The target is a Nudix hydrolase domain-containing protein from Bacteroidota. Its binding site is built mostly from strands and loops, and a 94-residue helical minibinder is modelled against it. All structures and binding effects described here are computed predictions, not experimental findings.

Target sequence: MNFCSNCGSDALKWEIPLGDNRPRYQCSNCGTIFYQNPKIVVGCLALWEGKVLLCKRGIEPRKGLWNLPAGYLENGETVESGALRELWEEAGAKLKLWHQHTLYSLTHVNQVYIHFIGDLIEGKHHAGEETLDSQLFAPEDIPWSSIAFTSTEFAIRRYLESDTTPDTPIVHLGEYIPK

Starting binder: GKLEKYLEWYEKKFGMDFFLGQLPNHIELEKGPTEEKFKKKALEQVDNLADEFVSLVKQKDPDVDEKKLKEEAEERIEEEIKENIEDIYEHLHI

Computed backbone of the complex, before any changes:
Amino acid sequence: MNFCSNCGSDALKWEIPLGDNRPRYQCSNCGTIFYQNPKIVVGCLALWEGKVLLCKRGIEPRKGLWNLPAGYLENGETVESGALRELWEEAGAKLKLWHQHTLYSLTHVNQVYIHFIGDLIEGKHHAGEETLDSQLFAPEDIPWSSIAFTSTEFAIRRYLESDTTPDTPIVHLGEYIPK
Amino acid sequence: GKLEKYLEWYEKKFGMDFFLGQLPNHIELEKGPTEEKFKKKALEQVDNLADEFVSLVKQKDPDVDEKKLKEEAEERIEEEIKENIEDIYEHLHI
């Protein structure tokens, strides 16, 4: 940040404001304080006949690797509606929602992942514009070495290792710990 | 060194490394960056990250030698980017 978006001044400082507990950008000219908070990524673990829907990424980073359909939560969305929107955009698919499945913290990149789980409606899917391919994988066919993100691997493994059902709304908490 | 004292204070207080914790906030996300382009953008932030660190330390310790601290910080930031950029890139969504 090089300029204040409120007044246009370049008199920005990185300090703990009076009465605050963390450093922020603050404009010395108009006093505006700028907050930088984690981004929320929302997505879906969509199931059909015991198989998991994955999307092959068409853009960097991790182009060509498999992911659960997911993207940034937008202003005005609930986490559920954002996750369903991303499923539609990336895989042309709709979900009969069960419940939230995971909450996964990536503190080294300031992101929080929330995945929902449910039934893929009618088994229908197709690759969206940024998706190279969409496929249903049986558990034994999941391409673990080609999964794009640790949050995706966490969500899939916790489903496979637990007795998750529509009536048992257990949320699995996880985090990535850099070395 | 004095740098290490301030880095340890920050990590104890806030639970993460200053430079790696701040780096994602400085990189404008282009859609679909390659790892090499991402690394280049990260290295372009060395001066800005050092300035942020010195600004915060000066609030805590007004008598700090700002020029010396900045030089030490810049060297450490470059090392931390080179050692950690692949891990950051691999986990950054979009």

At the start, binder helices 1 and 3 cover a patch around target Trp14, Ile16 and Pro23, while helix 2 meets target Val109 and Asn110. Helix 4 touches target Pro61, Arg62 and Tyr176, and the tail beyond it sets His93 among the target's strands. Each candidate carries substitutions made on the template, meaning the best binder so far.

## Candidate 1: M16I+L20F

Here M16I+L20F is examined, and predicted binding is enhanced by it. Both positions lie in helix 2, at the fringe of the interface. Met16 only grazes target Thr107, and Ile16 grazes target His108 as well. Phe20, like the leucine it replaces, just reaches that histidine. Elsewhere, binder His91 and His93 stop packing against target Leu106 and Tyr113, respectively. These contacts do not explain the gain, and neither substitution can be credited alone. Both enter the template.

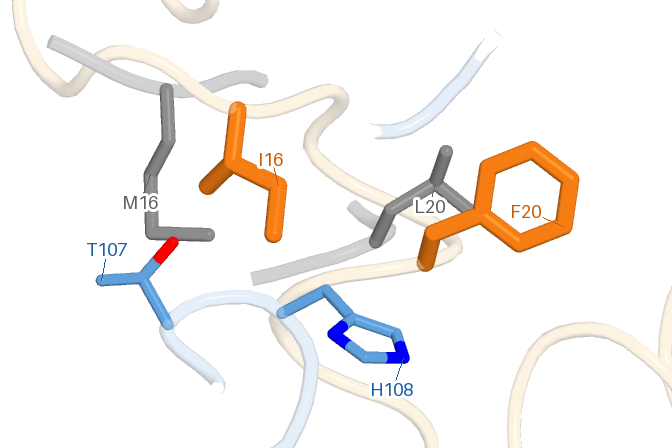
M16I+L20F beside target Thr107 and His108, with old side chains in gray, new ones in orange and target residues in blue. Throughout, dashed lines are the polar contacts of just the one model drawn; the text follows the consensus of the predictions, so the two can differ.

## Candidate 2: P24V

Against the template, the P24V variant wins on predicted affinity. Proline and valine both rest against target Val109 from helix 2. The new contacts appear earlier in that helix, where Asp17 now hydrogen-bonds to target Thr107 and packs against it and His108. Binder Ser55 loses its packing with target Trp14. Valine supplies the backbone NH that proline lacks, which may let the helix settle better against the target loop. P24V is carried forward.

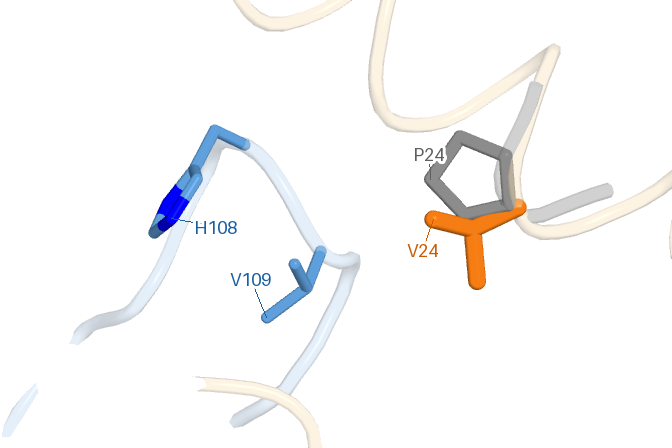
P24V with target His108 and Val109.

## Candidate 3: K13R+E52A

With K13R+E52A, binding is expected to stay about level with the template. Position 13 in helix 1 remains positive and only skims the target. In helix 3, Glu52 lies against target Trp14 and Tyr25 and hydrogen-bonds to the tyrosine, whereas Ala52 keeps only the tryptophan contact. Binder His26 takes up both packing and hydrogen bonding with target Tyr25, which may offset the loss, and binder Leu56 gains target Ile16. The template is unchanged.

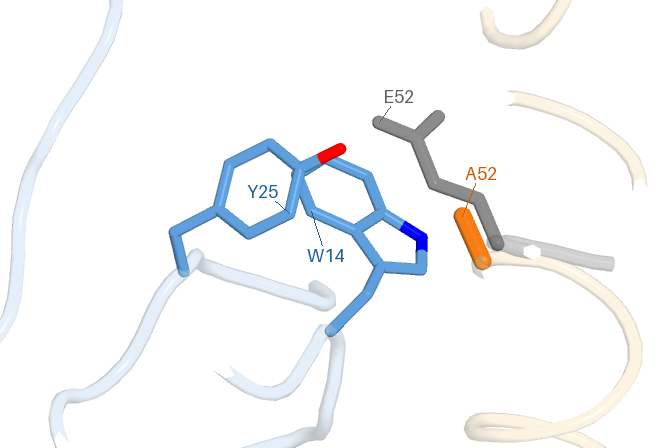
E52A with target Trp14 and Tyr25.

## Candidate 4: L92Y+I94L

The pair examined here is L92Y+I94L, and modelled binding is diminished by it. Both residues belong to the binder's tail. Tyr92 meets target Val109 as leucine does, but brings a larger, more polar group to that aliphatic partner. Leu94 trades isoleucine's contact with target Pro61 for target Tyr113 and Phe149. Either a poorer fit of the ring or the redirected last residue could be responsible. Neither substitution is kept.

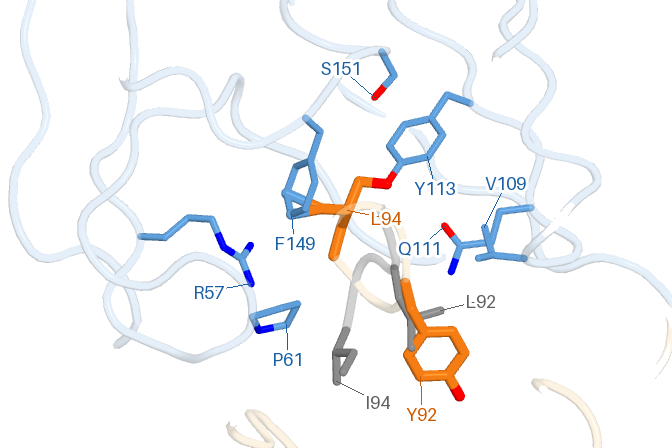
L92Y+I94L among target residues including Pro61, Val109, Tyr113 and Phe149.

## Candidate 5: H91F+H93M

Compared with the template, H91F+H93M loses on computed affinity. In the tail, His93 nestles against target Val41, Ala70 and Tyr113. Its side chain hydrogen-bonds to the target's Ala70 backbone and Tyr113, and its backbone to target Tyr72 and Gln111. Met93 gives all this up and touches target Pro61 instead.

In helix 4, Phe91 keeps target His108 and Tyr176, adding a backbone hydrogen bond to the former, but exchanges target Leu106 and Thr150 for Pro178. New backbone bonds from binder Gly32 and Ile94 do not rescue the design. Losing the His93 network is a plausible cause, though that substitution is not isolated. The template stands.

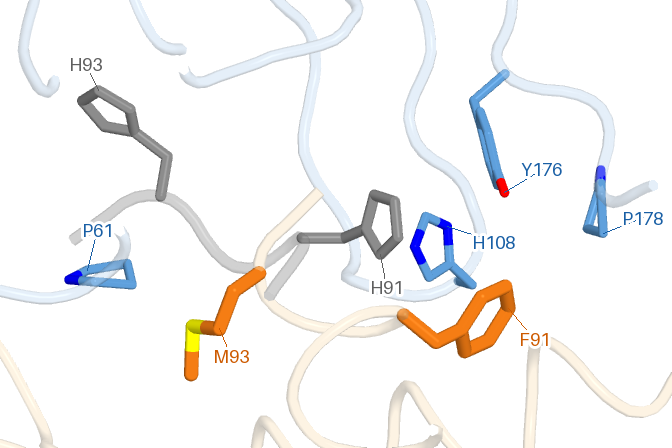
H91F+H93M, with the old binder laid onto the new pose, near target Pro61, His108, Tyr176 and Pro178.

## Candidate 6: E90W+I94V

Once E90W+I94V is introduced, binding is expected to decrease relative to the template. Glu90 in helix 4 forms a salt bridge with target Arg62. Trp90 still lies against the arginine and makes a backbone hydrogen bond to it, but cannot complement its charge. In the tail, Val94 retains target Pro61. Farther away, binder Asp17 releases target Thr107 and His108, so the cost may be partly indirect. The pair is dropped.

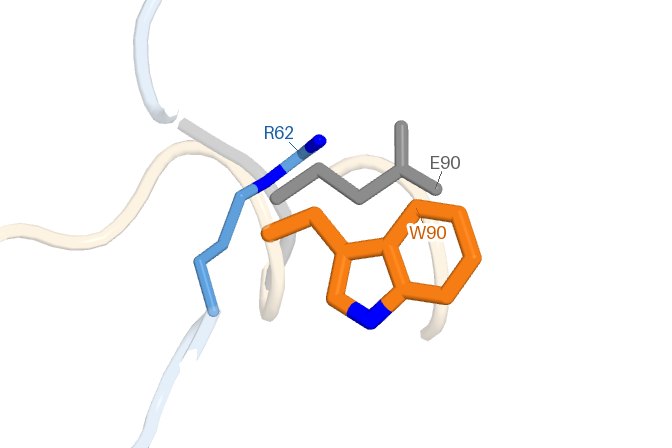
E90W next to target Arg62.

## Candidate 7: F18D+I94M

Here F18D+I94M is tested, and it weakens predicted binding. Phe18 in helix 2 spreads its ring across target Trp14, Arg22 and Pro23. Asp18 replaces that packing with a salt bridge to the arginine, while Met94 preserves the tail's contact with target Pro61. One charge pair probably repays too little of the lost nonpolar contact, although the more flexible methionine may also contribute. The template stays.

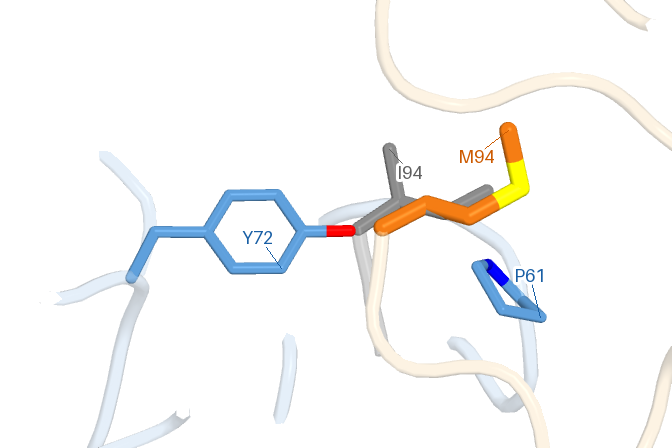
I94M with target Pro61 and Tyr72.

## Candidate 8: D17S+Q59N

Against the template, the D17S+Q59N variant loses heavily on predicted affinity. In helix 2, Ser17 holds none of aspartate's contacts with target Thr107 and His108, and neighbouring binder Phe18 comes away from target Trp14, Arg22 and Pro23. In helix 3, Gln59 lies along target Glu15 and Ile16 and hydrogen-bonds to the latter's backbone, while the shorter Asn59 merely brushes the glutamate. Binder Phe14, Ile16 and Phe20 pick up contacts, but disturbing two helices at once appears to outweigh them. Both substitutions are discarded.

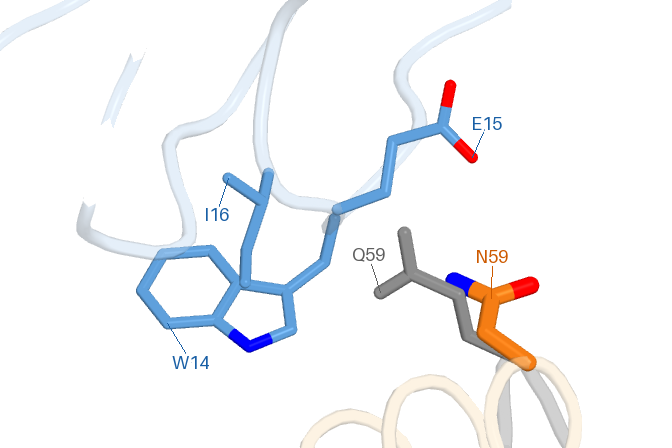
Q59N with target Trp14, Glu15 and Ile16.

## Candidate 9: L56F+E90R

With L56F+E90R in place, binding is expected to fall far below that of the template. In helix 3, Phe56 keeps leucine's contact with target Pro23 but swaps packing against target Trp14 for a bond between backbones. In helix 4, Arg90 puts a positive charge beside target Arg62, where glutamate offers a salt bridge. Binder Asp17 also loses target Thr107. Repulsion is a likely contributor, though its share cannot be separated from that of the bulkier Phe56. Neither is retained.

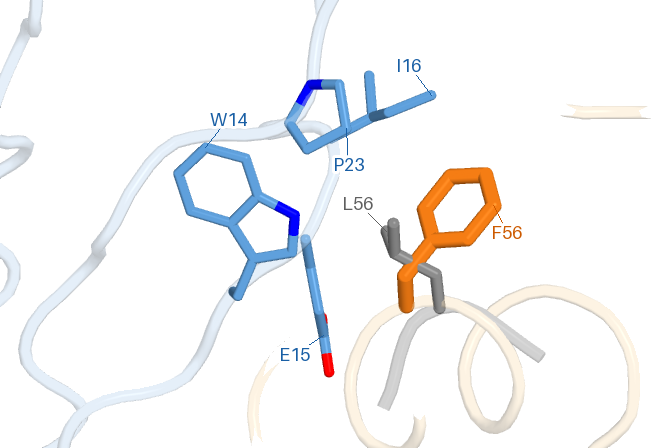
L56F with target Trp14, Glu15, Ile16 and Pro23.

## Candidate 10: K13A+P33I

Here K13A+P33I is examined, and computed binding is enhanced by it. Lys13 in helix 1 lightly touches target Ile16 and Arg22, and Ala13 only the arginine. Loop residue 33 skims target Glu60 and Pro61 as either proline or isoleucine. The contacts offer no clear explanation. Removing a positive charge near the arginine might help, as might freeing the loop from proline's constraint. Both substitutions join the template.

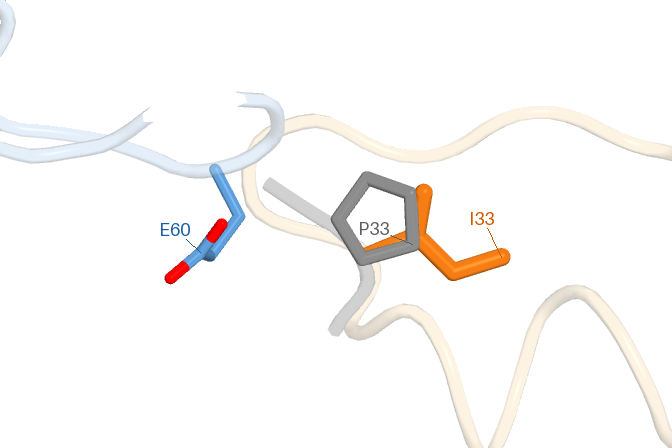
P33I near target Glu60.

## Candidate 11: Q59S

Set against the template, Q59S roughly ties on predicted affinity. Ser59 in helix 3 still meets target Glu15, but loses glutamine's packing and hydrogen bond with target Ile16. Binder Leu56 also slips off target Trp14. These contacts therefore seem dispensable, suggesting that the large drop with D17S+Q59N involves position 17 or something particular to asparagine at 59. The template keeps Gln59.

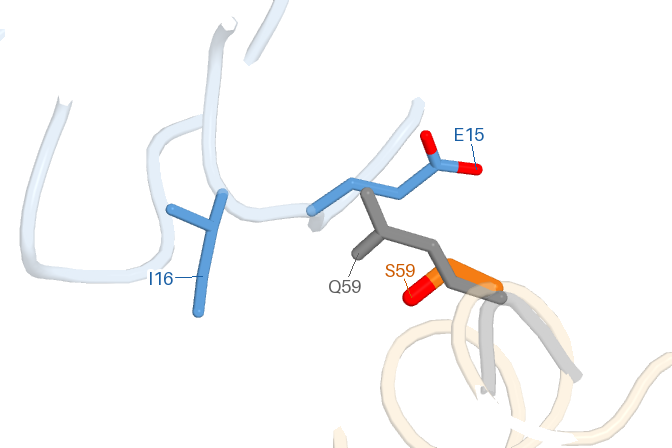
Q59S with target Glu15 and Ile16.

## Candidate 12: F18P+Y89L

Once F18P+Y89L is considered, binding is expected to decrease from the template's level. Pro18 makes no lasting target contact in place of the aromatic packing. It may also distort helix 2, since adjacent Asp17 lets go of target Thr107 and His108. In helix 4, Tyr89 hydrogen-bonds to target Glu60 and leans on Pro61, whereas Leu89 lacks the hydroxyl and makes only glancing contacts. Gains at binder Leu56, His91 and Leu92 apparently fall short of replacing the two rings. The pair is set aside.

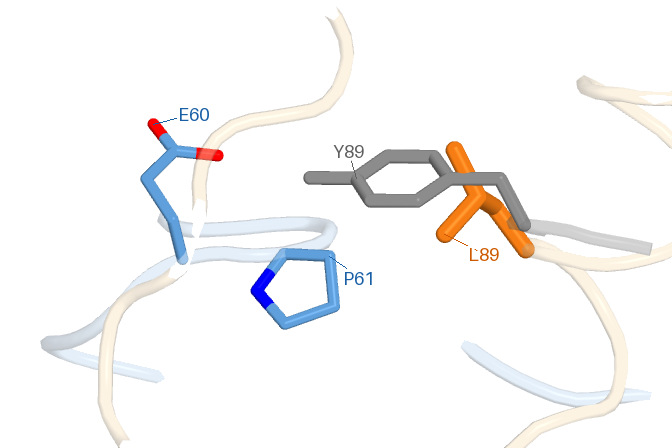
Y89L with target Glu60 and Pro61.

## Candidate 13: I33V+E52R

This candidate carries I33V+E52R, which diminishes modelled binding. In the loop, Val33 stays as marginal to the interface as isoleucine. In helix 3, Arg52 reproduces glutamate's packing with target Trp14 and Tyr25 and its hydrogen bond to the tyrosine. Binder His93 even gains target Phe149. The contacts leave the decline unexplained, and the template is unchanged.

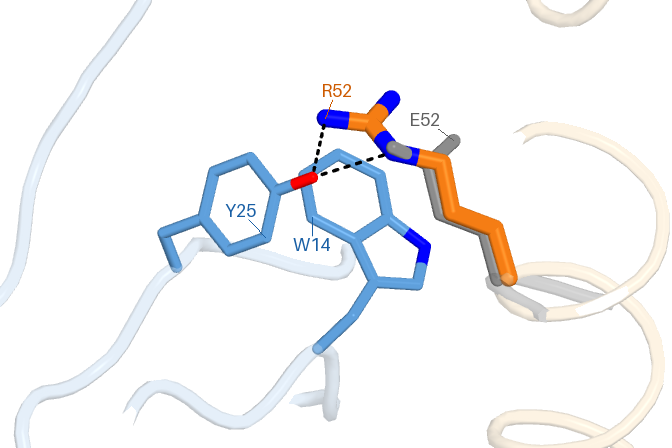
E52R with target Trp14 and Tyr25.

## Candidate 14: G32Q+D87E

Against the template, the G32Q+D87E variant loses on predicted affinity. Asp87 in helix 4 packs and hydrogen-bonds with target Tyr176 and forms a salt bridge with target Lys179. The longer Glu87 keeps the tyrosine but misses the lysine, so equal charge need not preserve a pairing. In the loop, Gln32 presses against target Ile59, which glycine only grazes, while binder Lys31 loses its packing with target Glu130. Either change could carry the cost, and neither is kept.

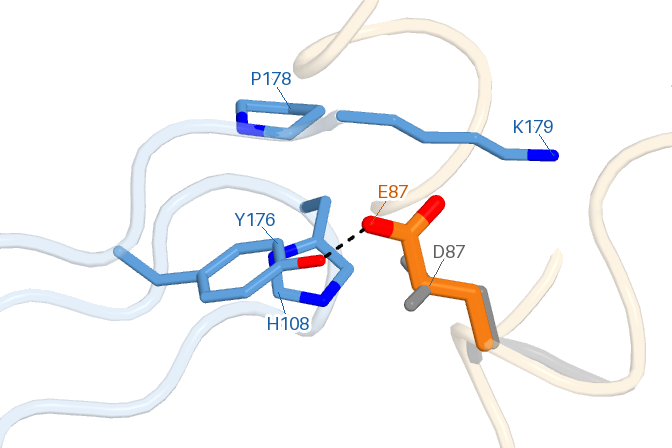
D87E with target His108, Tyr176, Pro178 and Lys179.

## Candidate 15: G32F

With G32F, binding is expected to decrease relative to the template. Phe32 packs against target Ile59, much as glutamine does, and contacts elsewhere hold. Both replacements thus add contact without improving the prediction. The loop may need a backbone shape that glycine adopts more easily, or have little room for a large side chain. Gly32 stays.

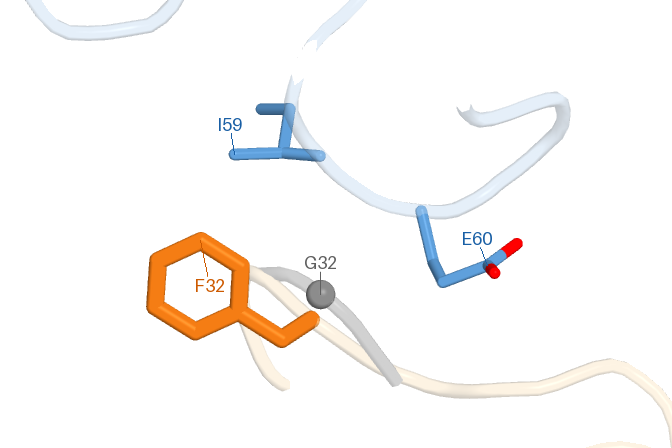
G32F with target Ile59 and Glu60.

## Candidate 16: D17N

Here D17N is examined, and predicted binding is diminished by it. Asparagine is close to aspartate in size but neutral, and it keeps no stable hold on target Thr107 or His108. As in the serine variant, binder Phe18 also leaves target Trp14, Arg22 and Pro23. Because this substitution is made alone, it suggests that the carboxylate helps position this stretch of helix 2, including its aromatic neighbour. Asp17 is retained.

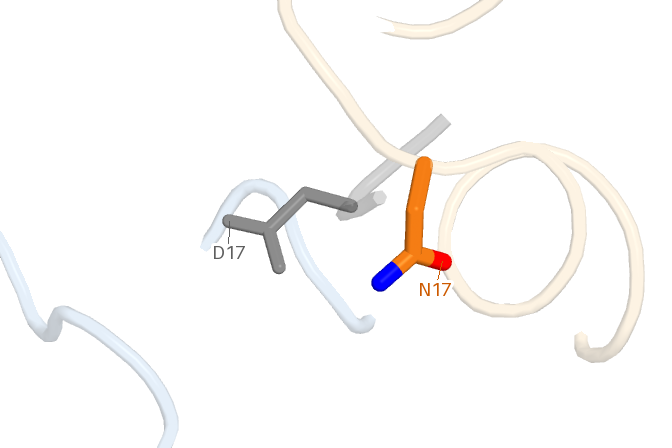
D17N, with the old binder laid onto the new pose and no target residue near enough to draw.

## The best design and what the target favors

The best design is candidate 10, which carries K13A+M16I+L20F+P24V+P33I. It is predicted to bind far better than the start, and its interface is modelled with confidence.

Final binder: GKLEKYLEWYEKAFGIDFFFGQLVNHIELEKGITEEKFKKKALEQVDNLADEFVSLVKQKDPDVDEKKLKEEAEERIEEEIKENIEDIYEHLHI

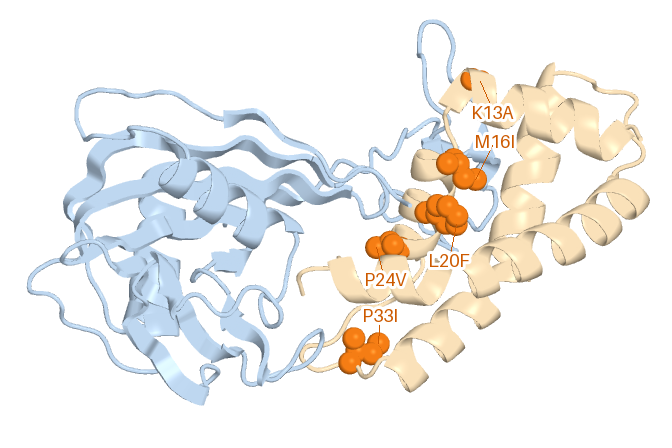
The whole final complex, with the target in pale blue, the binder in pale orange and side chains that differ from the start as orange spheres.

On binder helix 2, the predictions favor aspartate at 17 for target Thr107 and His108, phenylalanine at 18 over target Trp14, Arg22 and Pro23, and valine rather than proline at 24 against target Val109. At the fringe, they favor Ile16 with Phe20 and Ala13 with Ile33, each supported as a pair.

Along helix 4 and the tail, the evidence also comes from paired substitutions. It points to a short acid at 87 for target Lys179, tyrosine at 89 for target Glu60 and Pro61, and an acid at 90 beside target Arg62. Histidines are preferred at 91 and 93, the latter hydrogen-bonding into the target's strands, along with aliphatic Leu92 and Ile94.

Binder helix 3 appears more tolerant of small side chains, accepting serine at 59 and, alongside K13R, alanine at 52. The predictions argue against neutralizing binder Asp17, removing the Phe18 ring, putting a large residue at Gly32, breaking the His93 network or placing a positive charge next to target Arg62.